# Substitutions at an antibody interface with a DUF3224 protein

The site on this DUF3224 domain-containing protein from Archangium poses a problem of mixed chemistry. Its strands and loops present aromatic rings, small residues that leave the backbone accessible, and charges of both signs. A binder has to cover the nonpolar surface while accommodating the polar groups beside it.

Target sequence: METTREVKAVFSISGWDEQPYAETDGVKLAKARYTKSYRGDLEGASVTESLMVYCTEGSATFVELERFEGRVLGRSGSFVIHSEGEYRAGFADSRGHIVPGTGTGELRTLTGETPYRAGHAPEHPVVFRLAFT

Starting antibody Fv: VH: EVQLVQSGAEVKKPGESLKISCKGSGYISIFDFDGWVRQMPGKGLEWMGVIYIYDSDIRYSPSFQGQVTISADKSISTAYLQWSSLKASDTAMYYCARGGPGGSDDNVFHAMKVWGKGTTVTVSS VL: QSVLTQPPSASGTPGQRVTISCSGSSSNIGRFDVYWYQQLPGTAPKLFIYRNNNRPSGVPDRFSGSKSGTSASLAISGLRSEDEADYYCAAWDSSLDGWVFGTGTKVTVL

A model of the two together, with the target as the first chain:
């Protein structure tokens, strides 16, 4: 029986590479690749591929795949997060989950939800709801 | 490359209003922001606040909350710093500075990398 | 208002190594990366070090940064007359939810 735990960490973005590829009537499409560094209950780094649309009212929406490598609660491995969200009023609100079947090493059975809100600070706290099944 | 152009020097009397500007050029991403920094004569740098110019989200240093107004006009890529009633203690140099990915290939995401030349504000009776 | 503490001055002769300390707390340097700015007389600050020890394009490799605990250091090796300037450290502060700057260090080339 798996038990869902709150997994607490902090991430910072260490790079950002964005390529706009279309724009029509003020609606802009872009893709971005960026890295995160995690510390806390997650210890490691990730690379994210993001598809973004910039909306005419000054907001954006995104869908992302993030590959993490490192440790979760002391267990080593990797996994992929699928997420989506929106940026509005200085905050990114992300809703995500660990993609089943992407865990490696000691993280093979890792599952759960990976929500976060990122603002102005260089460091972004997260509380993920994860389980080993 | 991003370039920030600030409005010219101002000489004012206590109680007068003032609005100074910072005009940017180049690409503006959702994460790009303009920050305002005060430097009083002979003193160091003080962070005043920031605006994310794309969506006009504004955050103030607690020391400056309610003391100034930060705003922007995205259509002309211009940020503003405004006083409703100047005090002699507002005499200072005011810099705008831009951060975010749009201003640098070095991936300096959160730092204020690009700075304007500053606007001198003198308030005396 | 939080500040990061720096010595008010430092000096050296051409070719010498000069170091500048920056002392903070657990709410700033102890948690967040350190940035350094150079301000030449009568000019705007310019970013010289980001994320503790990285140099932007165009900054000479004689400038280096380091961080340990709640303190940081900027080093200038091979000091030159053009390095005569004020230097400020900066970091985010969690208690202020914003940036703080150091008190500034005037570097003089003798």
């Amino acid at each position: 029986m798996e038990t869902t735990r709150e997994v607490k960490a902090v991430f910072s973005i260490s790079g950002w590479d964005e390529q706009p590829y279309a724009e029509t009537d003020g609606v802009k499409l872009a893709k971005a690749r960026y890295t995160k560094s995690y510390r806390g209950d997650l210890e490691g780094a990730s690379v994210t591929e993001s598809l973004m649309v910039y909306c005419t009212e000054g907001s954006a929406t995104f869908v992302e795949l993030e590959r993490f490598e490192g440790r979760v609660l002391g267990r080593s491995g990797s996994f992929v997060i699928h997420s989506e969200g929106e940026y509005r009023a200085g905050f990114a609100d992300s809703r995500g989950h660990i993609v089943p079947g992407t865990g490696t090493g000691e993280l093979r059975t890792l599952t759960g939800e990976t929500p976060y809100r990122a603002g102005h600070a260089p460091e972004h706290p997260v509380v993920f709801r994860l389980a080993f099944t | 490359e991003v370039q920030l152009v600030q409005s010219g020097a101002e000489v004012k009397k206590p109680g007068e209003s003032l609005k100074i500007s910072c005009k940017g050029s180049g690409y503006i991403s959702i994460f790009d922001f303009d920050g305002w920094v005060r430097q009083m004569p002979g003193k160091g740098l003080e962070w005043m606040g920031v605006i994310y110019i794309y969506d006009s989200d504004i955050r103030y240093s607690p020391s400056f909350q309610g003391q100034v107004t930060i705003s922007a006009d995205k259509s002309i890529s211009t940020a503003y710093l405004q006083w409703s009633s100047l005090k002699a203690s507002d005499t200072a140099m005011y810099y705008c500075a831009r951060g975010g990915p749009g201003g640098s290939d070095d991936n300096v995401f959160h730092a204020m990398k690009v700075w304007g030349k500053g606007t001198t504000v003198t308030v005396s009776s | 208002q939080s500040v990061l503490t720096q010595p008010p001055s430092a000096s050296g002769t051409p070719g010498q190594r000069v170091t500048i300390s920056c002392s903070g707390s657990s709410s700033n340097i102890g948690r967040f990366d350190v940035y350094w700015y150079q301000q030449l007389p009568g000019t705007a600050p310019k970013l010289f070090i980001y994320r503790n020890n990285n140099r932007p394009s165009g900054v000479p490799d004689r400038f280096s940064g380091s961080k340990s605990g709640t303190s940081a250091s900027l080093a200038i090796s091979g000091l030159r007359s053009e390095d005569e300037a004020d230097y400020y450290c900066a970091a985010w502060d969690s208690s202020l939810d914003g940036w703080v700057f150091g008190t500034g260090t005037k570097v003089t080339v003798l």

Every statement about binding rests on a computed assessment of a predicted structure, and nothing is measured. The prefixes H: and L: mark the binder's heavy and light chains, and unprefixed residues belong to the target. Numbering is sequential along each chain. Each trial modifies the parent sequence, the best design so far, which is replaced only when a variant is predicted to bind better.

1. The substitution is H:aspartate 57 to tyrosine, in CDR-H2. The aspartate lies against target Ala89 and Gly90 and hydrogen-bonds to His120. The variant is predicted to bind the target far more tightly. The tyrosine gives up the hydrogen bond but rests against all three residues, suggesting that a broad ring suits these loops better than a small carboxylate. H:Tyr57 enters the parent sequence.

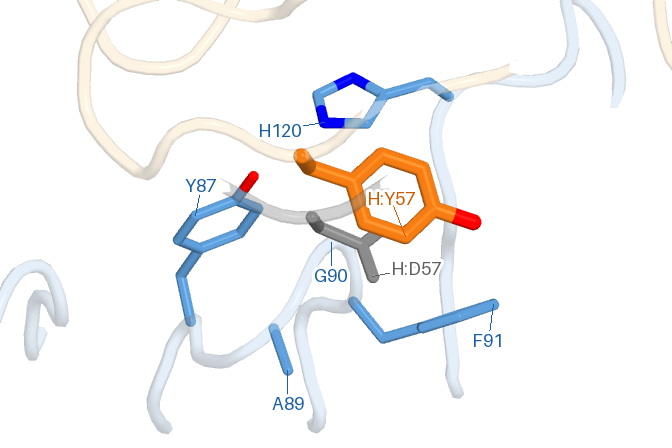
H:aspartate 57 to tyrosine, with the old side chain gray, the new one orange, and target residues including Ala89, Gly90 and His120 blue. Each close-up shows one of several predicted models, with close polar atoms joined by dashes; the text goes by what most predictions agree on, which may be fewer bonds.

2. This trial combines H:tyrosine 54 to arginine (CDR-H2) with L:phenylalanine 32 to serine (CDR-L1). The tyrosine contacts target Tyr54, Gly58 and Ser59 and hydrogen-bonds to the backbone of Cys55 and Ser59, while the phenylalanine covers Pro122 and Glu123. Predicted affinity comes out far behind that of the parent sequence. The arginine keeps only the Tyr54 contact and brings a positive charge near Lys28, and the serine just grazes Glu123. Charge repulsion and the loss of two rings may all contribute.

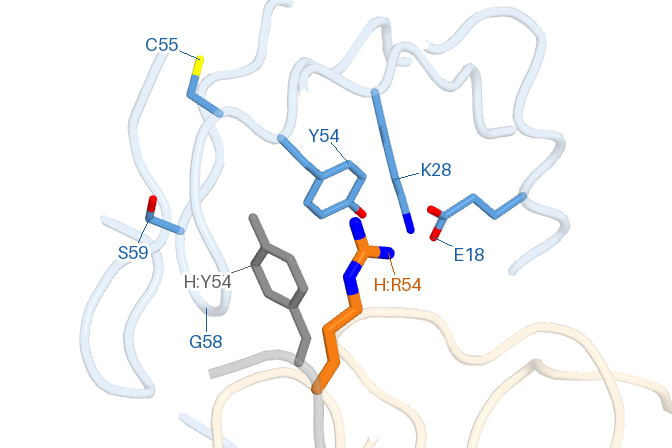
H:tyrosine 54 to arginine, with target Lys28, Tyr54, Cys55, Gly58 and Ser59.

3. CDR-H3 receives H:aspartate 106 to lysine and H:phenylalanine 109 to isoleucine. The aspartate has no lasting target contact, and the phenylalanine touches Ile13 and Trp16. With this pair, the modelled association seems to improve. The lysine lies against Asp17 and forms a backbone-to-backbone hydrogen bond with Trp16, while the isoleucine spans Ile13, Gly15 and Trp16. A more compatible charge near Asp17 or a closer fit along the strand could explain the gain. Both are carried forward.

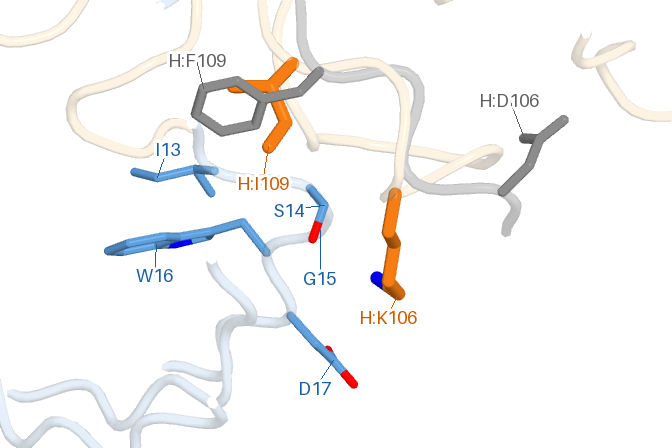
H:aspartate 106 to lysine and H:phenylalanine 109 to isoleucine, with target Ile13 through Asp17.

4. The substitutions are H:tyrosine 52 to serine (CDR-H2) and H:asparagine 107 to threonine (CDR-H3). The tyrosine rests on His120, and the asparagine brushes Ser14 and Gly15. With both applied, binding is expected to be reduced. The serine hydrogen-bonds to His120, H:Tyr57 loses contact with that histidine, and the threonine skims Ser14. The new bond may be a poor exchange for aromatic packing.

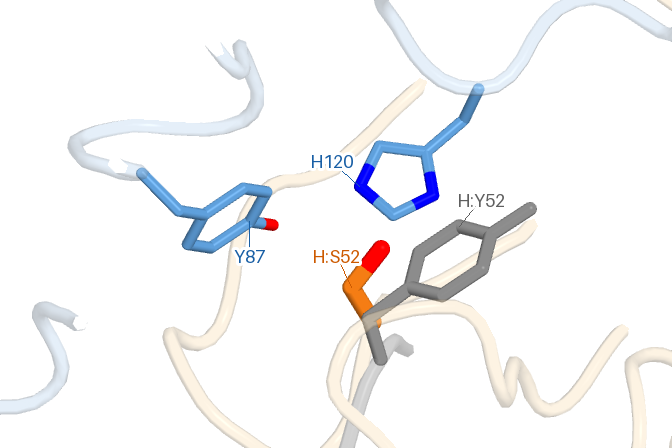
H:tyrosine 52 to serine, with target Tyr87 and His120.

5. This trial pairs H:serine 29 to threonine (CDR-H1) with H:aspartate 55 to serine (CDR-H2). H:Ser29 scarcely reaches Glu18 and Tyr54, while the aspartate contacts Tyr87 and hydrogen-bonds to it and to the Gly90 backbone. The computed binding outlook is positive. The threonine settles against Glu18, the new serine keeps both Tyr87 interactions, and H:Ile30 gains contact with Met52. The added methyl group may improve the fit of CDR-H1. Both substitutions join the parent sequence.

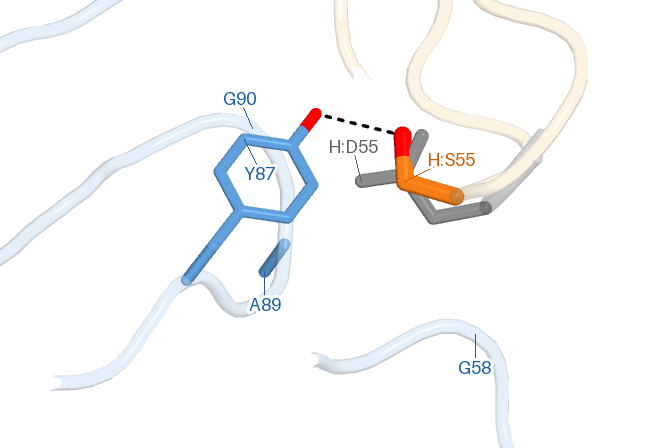
H:aspartate 55 to serine, with target Gly58, Tyr87, Ala89 and Gly90.

6. The substitution H:serine 55 to aspartate restores the original residue where the serine hydrogen-bonds to Tyr87. The predicted consequence is that binding holds. The aspartate keeps that bond and adds contacts with Gly58 and Gly90, while H:Ile30 loses Met52. Since either residue serves, H:Thr29 probably accounts for the gain in trial 5. The parent sequence keeps the serine.

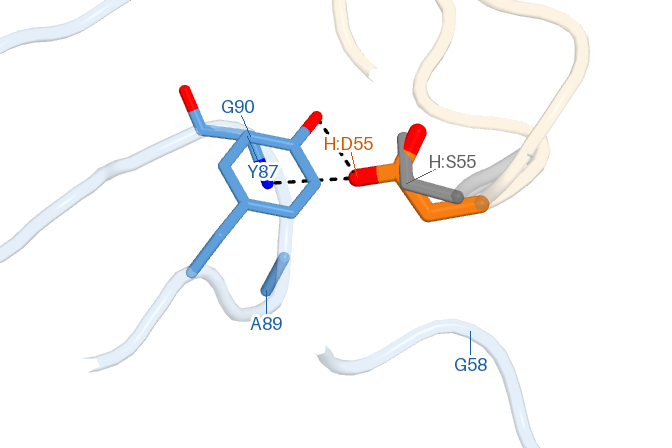
H:serine 55 to aspartate, with target Gly58, Tyr87, Ala89 and Gly90.

7. The substitutions are H:threonine 29 to tyrosine and H:lysine 106 to phenylalanine. The threonine touches Glu18, and the lysine has a salt bridge to Asp17 besides its backbone bond to Trp16. This variant is predicted to bind far more loosely. The phenylalanine keeps the backbone bond but trades Asp17 for packing against Gly15 and Trp16. The new tyrosine touches Glu18, while H:Tyr27 loses that residue and H:Ile30 loses Met52. Crowding in CDR-H1 is a plausible cause, although the two effects are not separated.

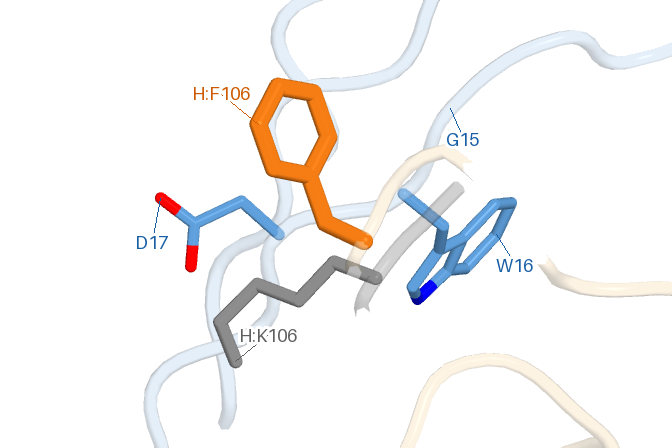
H:lysine 106 to phenylalanine, with target Gly15, Trp16 and Asp17.

8. Two rings change, H:tyrosine 52 to histidine and L:phenylalanine 32 to tyrosine. The first originally meets His120, and the second Pro122 and Glu123. Set against the parent sequence, computed affinity comes out behind. The histidine only grazes Tyr87 and His120. L:Tyr32 preserves the packing, but neighbouring L:Arg31 loses its salt bridge to Glu123, so either substitution could be responsible.

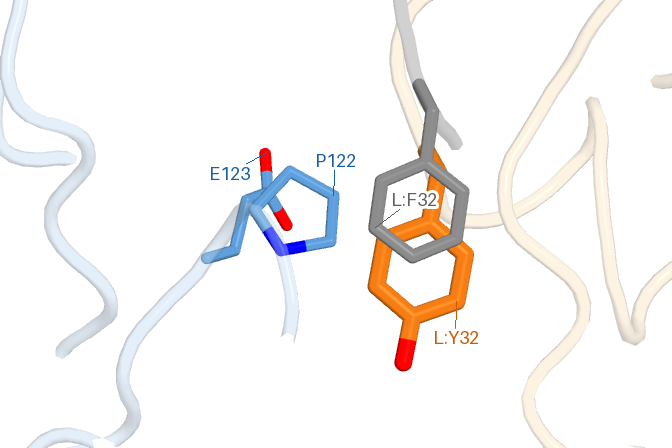
L:phenylalanine 32 to tyrosine, with target Pro122 and Glu123.

9. Here H:serine 55 to threonine accompanies L:phenylalanine 32 to tyrosine. The serine bonds to Tyr87, and the phenylalanine lies over Pro122 and Glu123. With these changes, the modelled association seems to deteriorate. The threonine loses Tyr87 and only skims Gly58. L:Tyr32 keeps its packing, but the L:Arg31 salt bridge disappears again, which suggests that the added hydroxyl disturbs it. Both polar losses may matter.

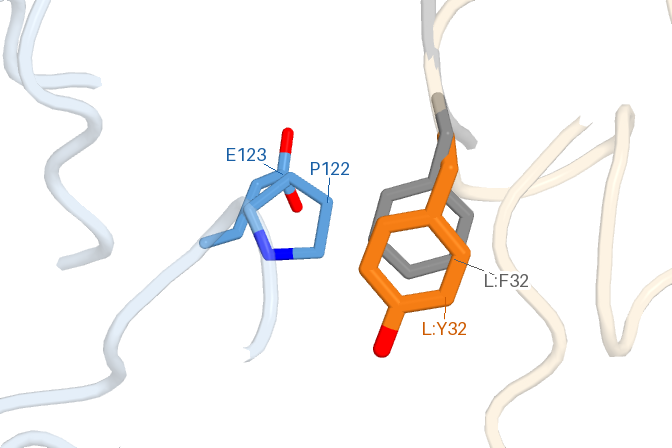
L:phenylalanine 32 to tyrosine, beside target Pro122 and Glu123.

10. The substitutions are H:threonine 29 to isoleucine and L:phenylalanine 32 to threonine, replacing contacts with Glu18 and with Pro122 and Glu123, respectively. With both applied, predicted binding is reduced. The isoleucine reaches Trp16 as well as Glu18, but H:Tyr27 loses its hydrogen bond to Lys28. L:Thr32 makes no consistent contact, and uncovering the proline is a likely cost.

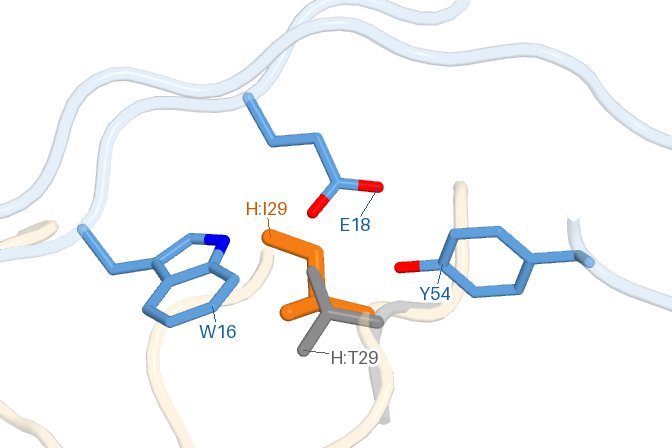
H:threonine 29 to isoleucine, with target Trp16, Glu18 and Tyr54.

11. This trial combines L:phenylalanine 32 to histidine with L:arginine 51 to lysine (CDR-L2). The phenylalanine covers Pro122 and Glu123, and the arginine touches Ser14. The computed binding outlook is neutral. The histidine retains the Glu123 contact, while the lysine lightly brushes Ile13 and Ser14. A smaller ring may therefore suffice, and the Ser14 contact appears dispensable. Neither substitution is kept.

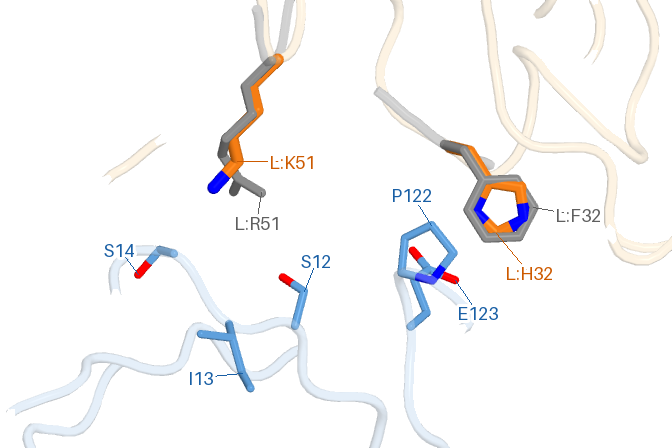
L:arginine 51 to lysine and L:phenylalanine 32 to histidine, with target Ile13, Ser14, Pro122 and Glu123.

12. The substitution H:lysine 106 to tyrosine replaces the residue bonded to Asp17 and the Trp16 backbone. In the prediction, binding holds. The tyrosine has no stable target contact, but H:Asn107 now touches Gly15 and hydrogen-bonds to the Trp16 backbone. This neighbour may compensate, and losing the salt bridge alone seems unlikely to explain trial 7. The lysine stays in the parent sequence.

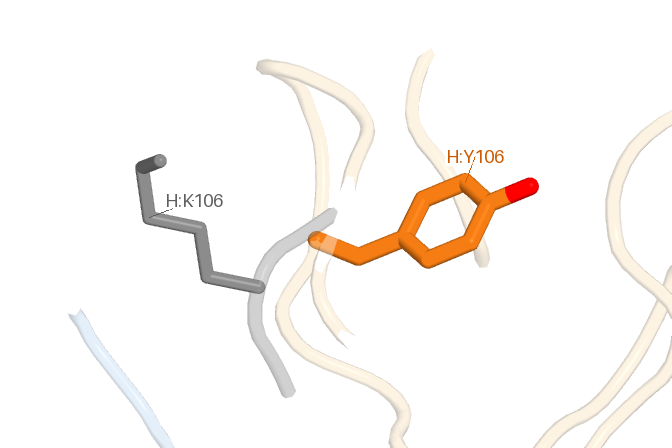
H:lysine 106 to tyrosine, with the old binder laid onto the new pose and no target residue close enough to draw.

13. The substitutions are H:tyrosine 54 to leucine and H:isoleucine 109 to lysine. The tyrosine engages target Tyr54, Cys55, Gly58 and Ser59, and the isoleucine covers Ile13, Gly15 and Trp16. The variant is predicted to bind much more loosely. The leucine retains only Tyr54, while the lysine leaves Trp16 to lie along Ser12 through Ser14, bonding to the Ile13 backbone. Reduced nonpolar coverage at two patches probably outweighs that bond.

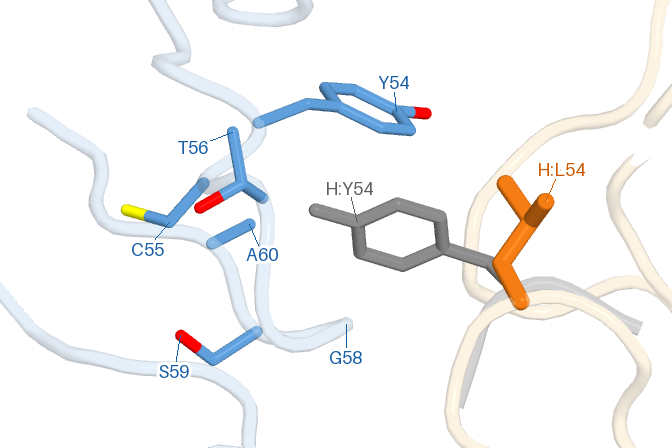
H:tyrosine 54 to leucine, with target Tyr54, Cys55, Gly58 and Ser59.

14. The substitution H:tyrosine 54 to phenylalanine removes the hydroxyl that bonds to the backbone of Cys55 and Ser59. Predicted affinity comes out even with the parent sequence, which is retained. The ring still contacts target Tyr54, Gly58 and Ser59 and adds Tyr87. Aromatic packing thus appears more important here than the hydrogen bonds.

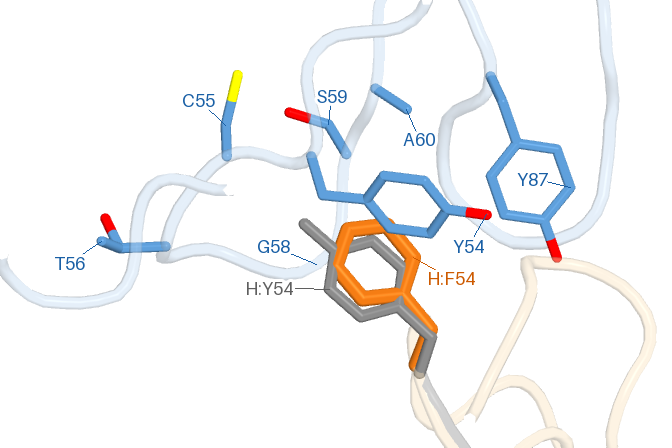
H:tyrosine 54 to phenylalanine, with target Tyr54, Gly58, Ser59 and Tyr87.

15. This trial pairs H:tyrosine 54 to threonine with H:proline 101 to tyrosine (CDR-H3). The original tyrosine lies against target Tyr54, Gly58 and Ser59, and the proline against Trp16. With this pair, the modelled association seems to weaken. The threonine touches Tyr54, Gly58 and Tyr87 but misses Ser59. H:Tyr101 contacts Trp16, while H:Ile109 loses it. Either the missing ring or competition for space around Trp16 could be the cause.

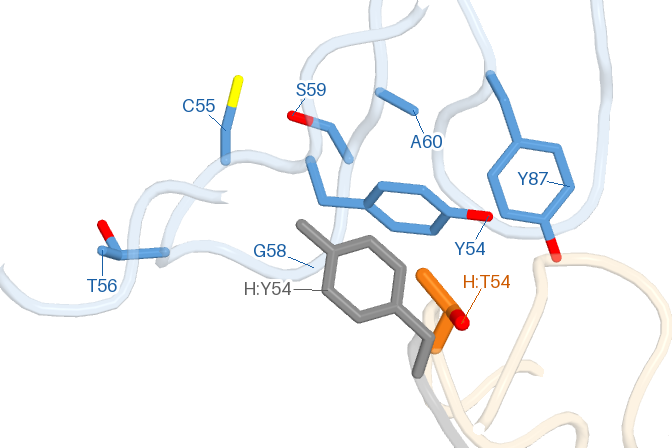
H:tyrosine 54 to threonine, with target Tyr54, Gly58, Ser59 and Tyr87.

16. The substitution is H:tyrosine 27 to phenylalanine, in CDR-H1. The tyrosine rests against Glu18, Pro20 and Lys28 and hydrogen-bonds to both charged residues. With this change, binding is expected to be reduced. The phenylalanine keeps the packing but makes neither bond. This hydroxyl seems to matter more than that of H:Tyr54, perhaps because its partners are charged.

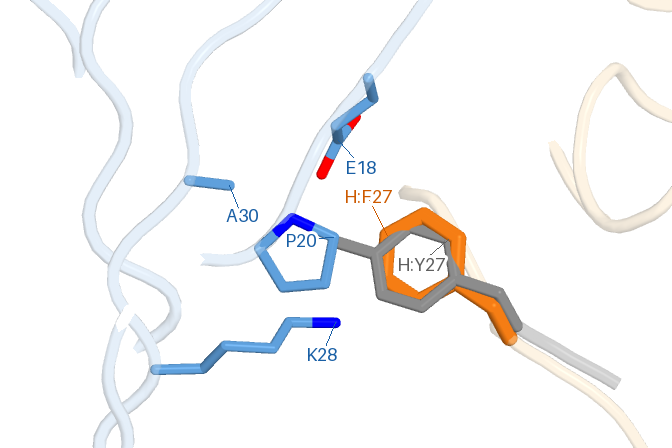
H:tyrosine 27 to phenylalanine, with target Glu18, Pro20, Lys28 and Ala30.

The best design overall comes from trial 5 and carries H:Thr29, H:Ser55, H:Tyr57, H:Lys106 and H:Ile109. It is predicted to bind far better than the starting Fv, and its interface is modelled with confidence.

Final sequence: VH: EVQLVQSGAEVKKPGESLKISCKGSGYITIFDFDGWVRQMPGKGLEWMGVIYIYSSYIRYSPSFQGQVTISADKSISTAYLQWSSLKASDTAMYYCARGGPGGSDKNVIHAMKVWGKGTTVTVSS VL: QSVLTQPPSASGTPGQRVTISCSGSSSNIGRFDVYWYQQLPGTAPKLFIYRNNNRPSGVPDRFSGSKSGTSASLAISGLRSEDEADYYCAAWDSSLDGWVFGTGTKVTVL

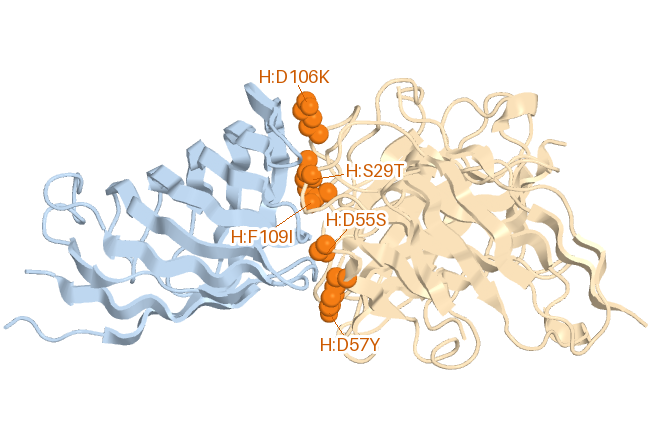
The final complex, with the target pale blue, the binder pale orange, and side chains that differ from the start as orange spheres.

The predictions favor a binder that lays aromatic rings over the target's small residues and loops. The clearest case is H:Tyr57 against Ala89, Gly90 and Phe91. Tyrosine or phenylalanine serves at H:54, and paired substitutions suggest keeping H:Tyr52 on His120 and phenylalanine, or possibly histidine, at L:32. Nonpolar H:Phe31, H:Pro101 and H:Ile109 surround Trp16, while H:Ile30 and L:Trp92 supply further packing that no trial tests directly.

Among polar groups, the predictions favor the H:Tyr27 hydroxyl between Glu18 and Lys28, a compact threonine at H:29, serine or aspartate at H:55 to bond with Tyr87, and an intact salt bridge from L:Arg31 to Glu123. Lysine suits H:106, although tyrosine is tolerated. They disfavor phenylalanine at H:27 and, on the less certain evidence of paired substitutions, nonaromatic residues at H:54, bulky ones at H:29 or H:101, lysine at H:109, and serine, threonine or tyrosine at L:32.